# Shaping a minibinder for a pyridoxamine 5'-phosphate oxidase domain protein

The target is a pyridoxamine 5'-phosphate oxidase N-terminal domain-containing protein from Gammaproteobacteria: MIKITGEQDEYLRNHKWAALATGRKDGSPQLSQIAYAWNGNDFAISVKSYTAKWRNALRQPKVALLIHEDRRQLVIYGTVRCIDSDPARAELTRRVHEAFFDDLKIEINDEFVSLLERDKRTIFLITPYKVLDEGFKVVQE

The starting design is a minibinder of 71 residues: NRRRRRRRRDRNGDREREMQEIMEEFEPLEERLKRMEERIDRGGEGERERLREIIREIQREMIELLLKFFQ

The two are predicted to dock like this:
Amino acid sequence: MIKITGEQDEYLRNHKWAALATGRKDGSPQLSQIAYAWNGNDFAISVKSYTAKWRNALRQPKVALLIHEDRRQLVIYGTVRCIDSDPARAELTRRVHEAFFDDLKIEINDEFVSLLERDKRTIFLITPYKVLDEGFKVVQE
Amino acid sequence: NRRRRRRRRDRNGDREREMQEIMEEFEPLEERLKRMEERIDRGGEGERERLREIIREIQREMIELLLKFFQ
Repeated sequence: MIKITGEQDEYLRNHKWAALATGRKDGSPQLSQIAYAWNGNDFAISVKSYTAKWRNALRQPKVALLIHEDRRQLVIYGTVRCIDSDPARAELTRRVHEAFFDDLKIEINDEFVSLLERDKRTIFLITPYKVLDEGFKVVQE
Repeated sequence: NRRRRRRRRDRNGDREREMQEIMEEFEPLEERLKRMEERIDRGGEGERERLREIIREIQREMIELLLKFFQ
């Protein structure tokens, strides 16, 4: 597991959106805008099972995230675990929703699970293996 | 104005408009939720259960909106 600096961790916690890059079968990139929840170790992303990003990651799990604001950006290279079964799916979906709305508190129950099934919800859990930054200042000792 | 079928531009314009509309729906829900949570902190036992039910309804609406928005 790679080390994330305190400044990078703060940046990730203070953002909600990223560009996600997945690889198509022919090697070409597929991009989409997604919401994520970073917990200090990994990213959770709520995904619909019929999208290209889901199919791409099932076939080849190496992906990238770009989190950009003004002159600062982080590029995260990571490996995806594709999760489509409960209880992990429901728990991680709650994590994404609660990260997006500070005051939202979700009770995981049969109704919530039924909504995820109806909406064809799945989860990417992304573990970073490389981080590049731009526009971040080196901490002086 | 009247909708026109334009493959690329119509999809981009419709997506941007949809995103703005979704974000505009988030704000009132978030404000309502904060107000109800503040009231539950000050409320008595009788009002607390009613406020919890209202909070659950708002949270369901927020979940539905996020499911609509997140692709």

The site includes a target loop carrying F101, D103 and L104, helical residues such as H97, F100, F112, L115 and D119, and strand residues such as W17, A35 and R121. The binder meets this mix of nonpolar and charged surface with two helices and a short C-terminal tail.

Every structure and binding outcome here comes from computation, not measurement. Each trial mutates the running best, which at first is the starting design.

## Helix 1 and the target's D103 loop

Trial 1. Does E37D render the binder less effective at binding the target?

Prediction: No, it is about equally effective. E37, on the binder's helix 1, only grazes target D103, and the shorter aspartate makes no lasting contact. The charge stays the same and there seems to be little to lose. The starting design remains the running best.

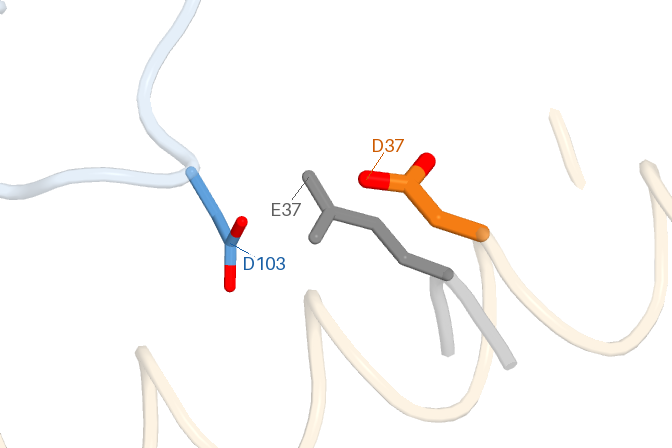
E37D beside target D103, with the old side chain in gray, the new one in orange and the target in blue. Only one of the repeated predictions is pictured each time, with dashes for its possible hydrogen bonds; the description keeps to bonds found in a majority of the models.

Trial 2. If E30L were the only difference from the running best, would binding remain the same?

Prediction: No, it would increase. On helix 1, E30 rests against target F101, whereas the new leucine rests against target L104. A nonpolar side chain plausibly suits this greasy part of the loop better than a carboxylate, which is costly to shield from water.

Helix 2 adjusts too. Binder Q59 trades its contacts with target L104 and K105 for packing on target E107 and a hydrogen bond to that residue's backbone, while binder L66 leaves target F100. E30L is carried forward.

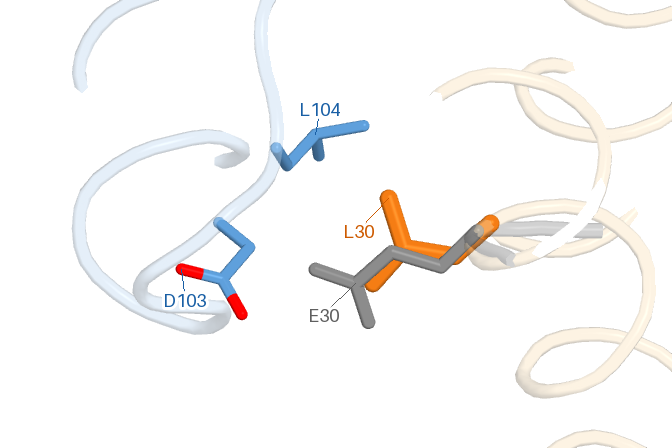
E30L with target D103 and L104, the old binder overlaid on the new pose.

Trial 3. Is K34Y expected to increase the affinity of the binder for the target?

Prediction: No; a decrease is expected. In the running best, K34 on helix 1 lies against target D103 and forms a salt bridge with it. Tyrosine has no positive charge and finds no stable contact in exchange, so the lost pairing is the likely cost. K34 stays.

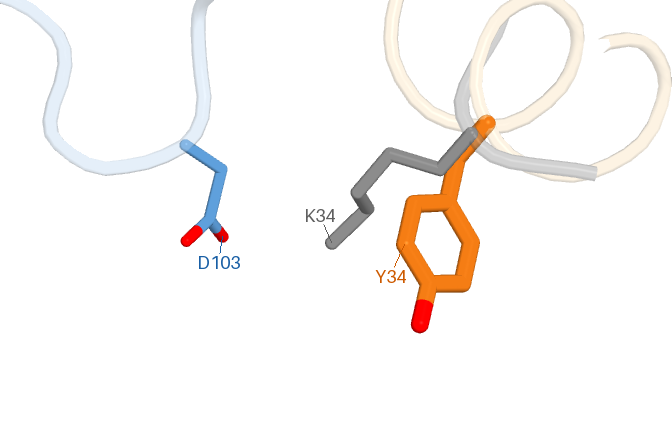
K34Y next to target D103.

## Helix 2 and the C-terminal tail

Trial 4. Does E64M+L66F render the binder less effective at binding the target?

Prediction: Yes, far less effective. On helix 2, E64 forms a salt bridge with target R118, and L66 nestles against target H97 and F101. The mutant cannot be placed reliably on the target, so its contacts are unknown. The missing charge, the bulkier ring or both could be responsible, and neither mutation is kept.

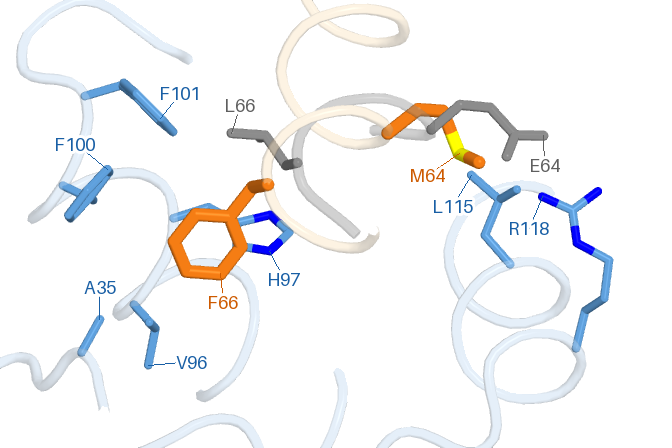
E64M+L66F among target residues including H97, F100, F101, L115 and R118.

Trial 5. If L67K were the only change, would binding remain the same?

Prediction: No, it would decrease sharply. L67, near the end of helix 2, touches target L115, D119 and R121. Lysine keeps the backbone hydrogen bond to R121 and adds a salt bridge with D119, but gives up packing on L115 and R121 and brings a positive charge near target R118. The new salt bridge apparently cannot repay those costs, and L67 stays.

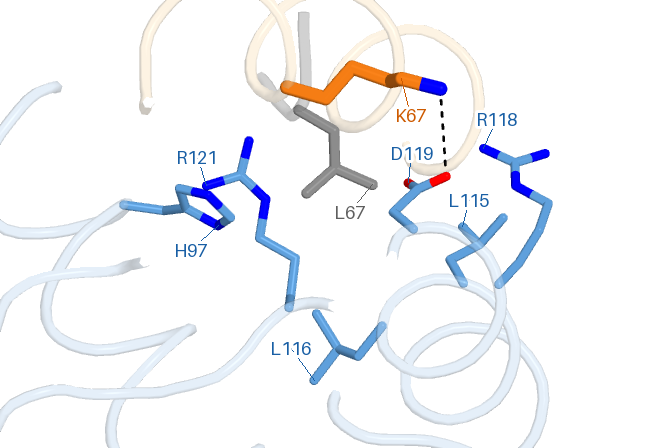
L67K with target residues including L115, R118, D119 and R121.

Trial 6. Is F70A expected to increase affinity?

Prediction: No; a large decrease is expected. F70, in the binder's tail, sets its ring against target A35, H97 and F100 and makes a backbone hydrogen bond to target R121. With alanine, no dependable binding pose emerges. This suggests that the ring is an anchor, filling space that a methyl group cannot. F70 stays.

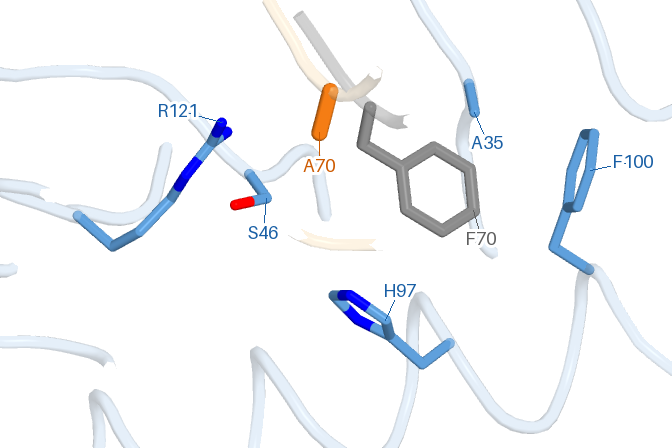
F70A with target A35, S46, H97, F100 and R121.

Trial 7. Does E45G make the binder less effective?

Prediction: No, it is about as effective as before. Neither glutamate nor glycine at this helix 2 position keeps in contact with the target. Glycine often destabilizes helices, but no penalty shows in this binding prediction. The running best is unchanged.

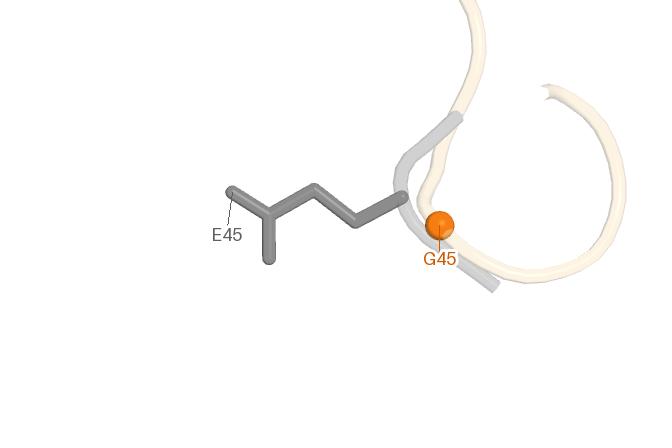
E45G, with no target residue near enough to draw.

Trial 8. If I63T+Q71P were the only difference from the running best, would binding remain the same?

Prediction: No, it would increase. On helix 2, I63 contacts target I106, F112 and L115. The smaller threonine keeps the latter two, and neighboring binder E64 now reaches L115 as well. In the tail, Q71 only brushes target R121, whereas proline lies against target W17 and gains a backbone hydrogen bond to R121.

Proline restricts the backbone and often sits well on aromatic rings, so it may settle the tail. Neither mutation is tested alone, however, so the credit belongs to the pair. Both are carried forward with E30L.

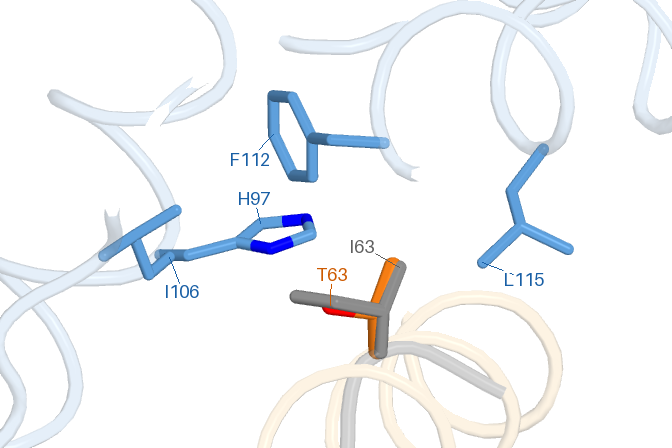
I63T with target H97, I106, F112 and L115.

Trial 9. Is T63W+F70W expected to increase the binder's affinity?

Prediction: No; a steep drop is expected. Each tryptophan keeps its predecessor's partners and adds to them: W63 reaches target I106, and W70 reaches target V96 and F101. Elsewhere, binder M23 gains target F100, and binder K68 gains a backbone hydrogen bond to target K48.

Yet binder Q59 loses its packing on target I106 and its hydrogen bond to target E107, and binder M62 leaves target L104. The large rings may disturb the fit along the target loop, though their separate effects are unknown. Both are discarded.

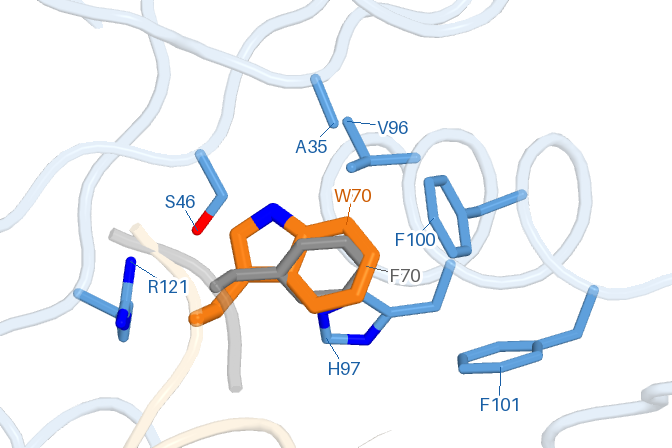
F70W among target residues including A35, V96, H97, F100 and F101.

## Helix 1 along target F101 to K105

Trial 10. Does F26Y render the binder less effective at binding the target?

Prediction: Yes, less effective. F26 on helix 1 spans target F101 and L104, but tyrosine retains only F101. Binder L30 also loses L104, and binder Q59 loses target I106 and its hydrogen bond to target E107. The added hydroxyl may be unwelcome on this nonpolar patch. F26 stays.

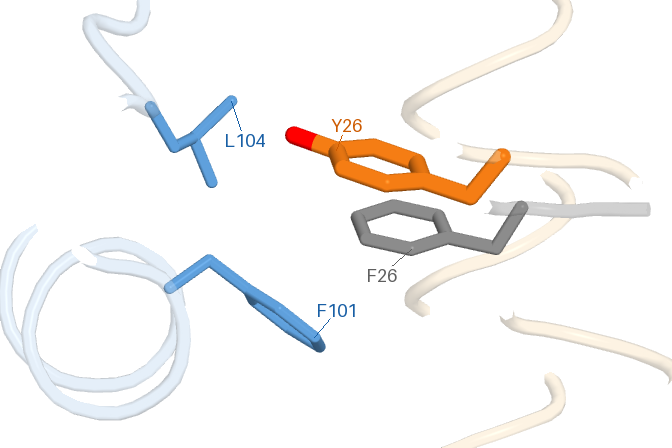
F26Y with target F101 and L104.

Trial 11. If E37Y were the only change, would binding remain the same?

Prediction: No, it would increase. At this helix 1 position, glutamate and tyrosine alike only skim target K105, and elsewhere binder M62 loses touch with target L104. These contacts do not explain the gain. E37Y joins E30L, I63T and Q71P in the running best.

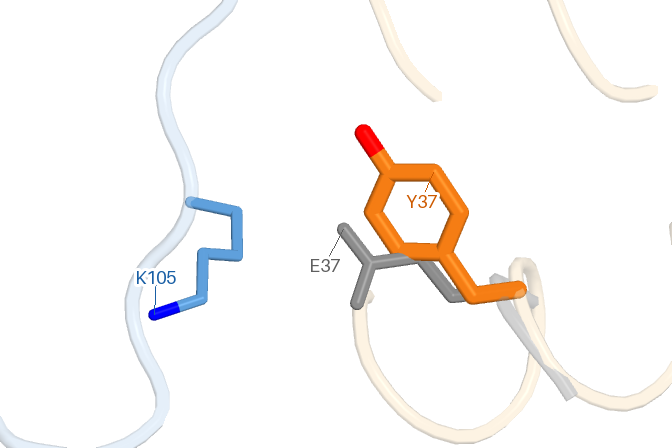
E37Y beside target K105.

## The end of helix 2 and the target's H97 and R121

Trial 12. Is L67E expected to increase affinity?

Prediction: No; a large decrease is expected. Glutamate forms salt bridges with target K48 and R121, but sits near the like charge of target D119. It also forfeits leucine's packing on target L115 and R121 and the backbone hydrogen bond to R121. Among other changes, binder E64 leaves L115 and binder R52 pairs with target E107.

Either charge at position 67 thus fares poorly despite new salt bridges, which suggests that nonpolar packing matters more here. L67 stays.

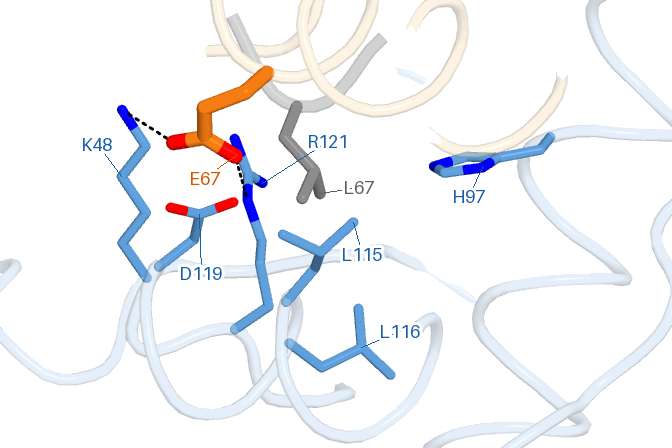
L67E with target residues including K48, L115, D119 and R121.

Trial 13. Does L66S+F69Y make the binder less effective?

Prediction: Yes, less effective. On helix 2, L66 leans on target H97 and F101, while F69 meets target W17, F100 and F101. Serine keeps F101 and hydrogen-bonds to H97, but tyrosine leaves the aromatic group and only grazes target R121.

The pose shifts, bringing binder M19 and I22 onto target F100 and F101 respectively, while binder L30 and Q59 lose contacts along the target loop. Reduced nonpolar packing is a plausible cause, but this trial cannot divide the blame. Neither mutation is kept.

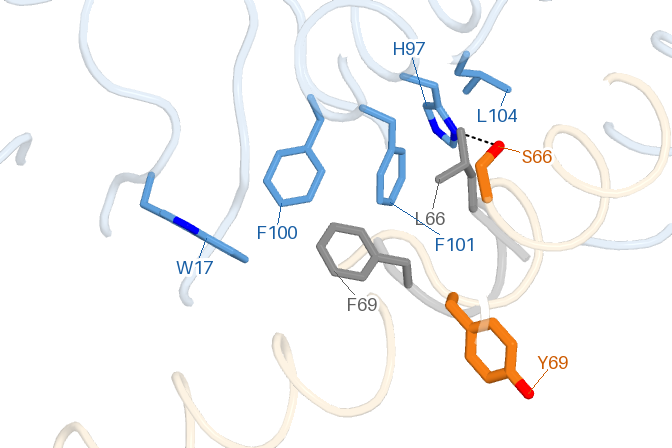
L66S+F69Y with target W17, H97, F100, F101 and L104.

Trial 14. If L66S alone separated the design from the running best, would binding remain the same?

Prediction: No, it would decrease. Serine still touches leucine's partners, target H97 and F101, and adds a hydrogen bond to H97. However, binder L30 again loses target L104, and binder Q59 trades its packing on target I106 and its bond to target E107 for contacts with target D103, L104 and K105.

L66S is therefore enough to lower predicted binding, perhaps because a small polar side chain fills this space poorly. The effect of F69Y alone remains unknown. L66 stays.

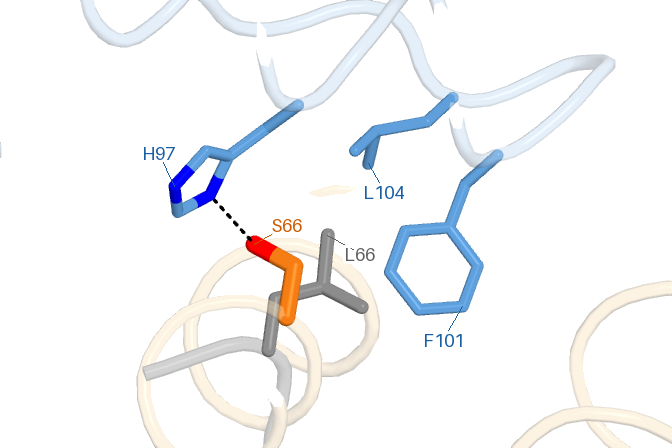
L66S with target H97, F101 and L104.

Trial 15. Is F70L expected to increase the affinity of the binder for the target?

Prediction: No; a decrease is expected. Leucine preserves this tail position's contact with target F100 and its backbone hydrogen bond to target R121, but no longer reaches target A35 or H97. Binder L67 picks up H97 and binder M62 regains target L104, apparently without making up the difference. Nonpolar character alone seems insufficient, with the ring's size and flat shape also counting. F70 stays.

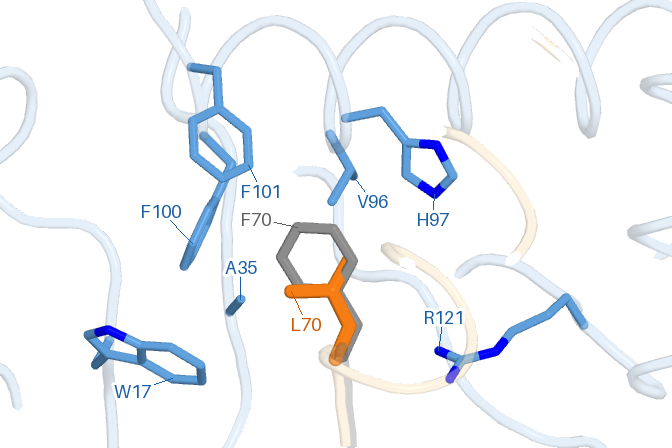
F70L among target residues including A35, H97, F100 and R121.

## Along helix 1

Trial 16. With E37Y now in place, does F26Y render the binder less effective?

Prediction: Yes, less effective again. Tyrosine keeps target F101 and loses target L104, this time without other contact changes. That strengthens the inference that phenylalanine's fit against both residues matters. F26 stays.

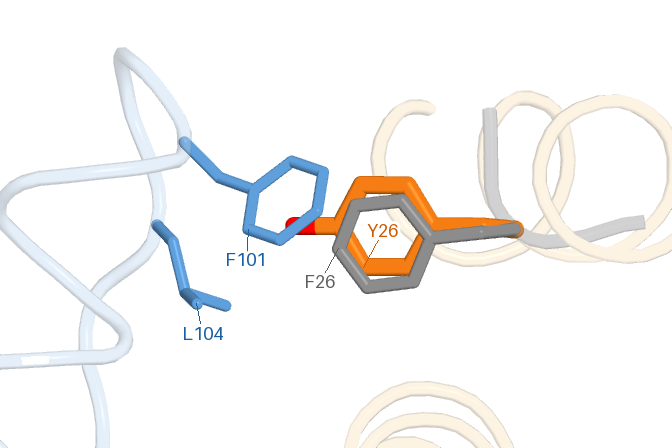
F26Y beside target F101 and L104.

Trial 17. If R8G were the only difference from the running best, would binding remain the same?

Prediction: Yes, it would remain about the same. Position 8 lies early in helix 1, where neither arginine nor glycine holds a contact with the target. The mutation is not carried forward.

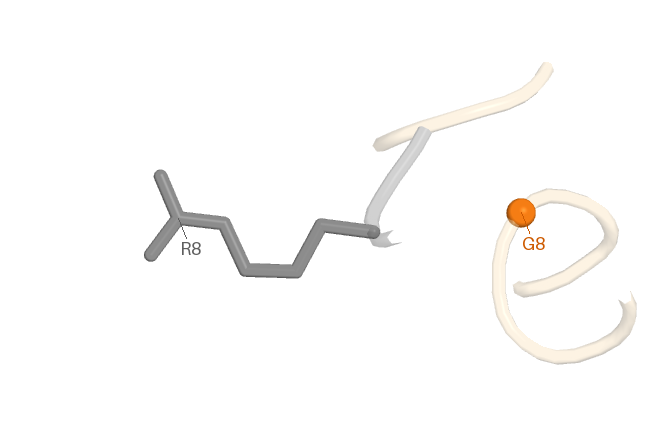
R8G, with the old binder overlaid on the new pose and no target residue near enough to draw.

## The whole interface

The overall best design carries E30L+E37Y+I63T+Q71P. It is predicted to bind far better than the starting design, and its interface is modelled with confidence.

Its sequence is: NRRRRRRRRDRNGDREREMQEIMEEFEPLLERLKRMYERIDRGGEGERERLREIIREIQREMTELLLKFFP

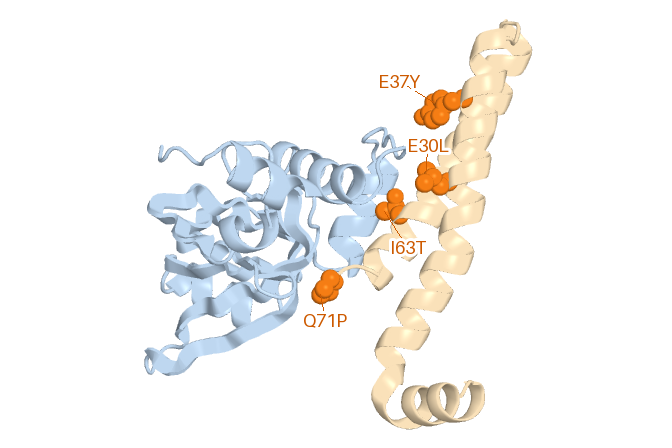
The final complex, with the target in pale blue, the binder in pale orange and side chains that differ from the start as orange spheres.

The predictions favor a closely fitted nonpolar face. On helix 1, that means phenylalanine at 26 and leucine at 30 against the target's F101 and L104 patch. On helix 2 and the tail, it means leucine at 66 against target H97 and F101, leucine at 67 against target L115, D119 and R121, and phenylalanine at 70 against target A35, H97 and F100. Binder F69 also covers target aromatics, though it is never changed alone.

Around that face, the predictions favor lysine at 34 to pair with target D103, and tyrosine at 37 for reasons the contacts leave open. Threonine at 63 and proline at 71 are favored together. The best model also has backbone hydrogen bonds from binder positions 67, 70 and 71 to target R121, a hydrogen bond from binder Q59 to the backbone of target E107, and a salt bridge between binder E64 and target R118.

The predictions argue against tyrosine at 26 or 34, serine at 66, either charge at 67, smaller side chains at 70, and the combinations E64M+L66F and T63W+F70W. At this site, they favor keeping a well-fitted nonpolar side chain over trading it for a new hydrogen bond or salt bridge.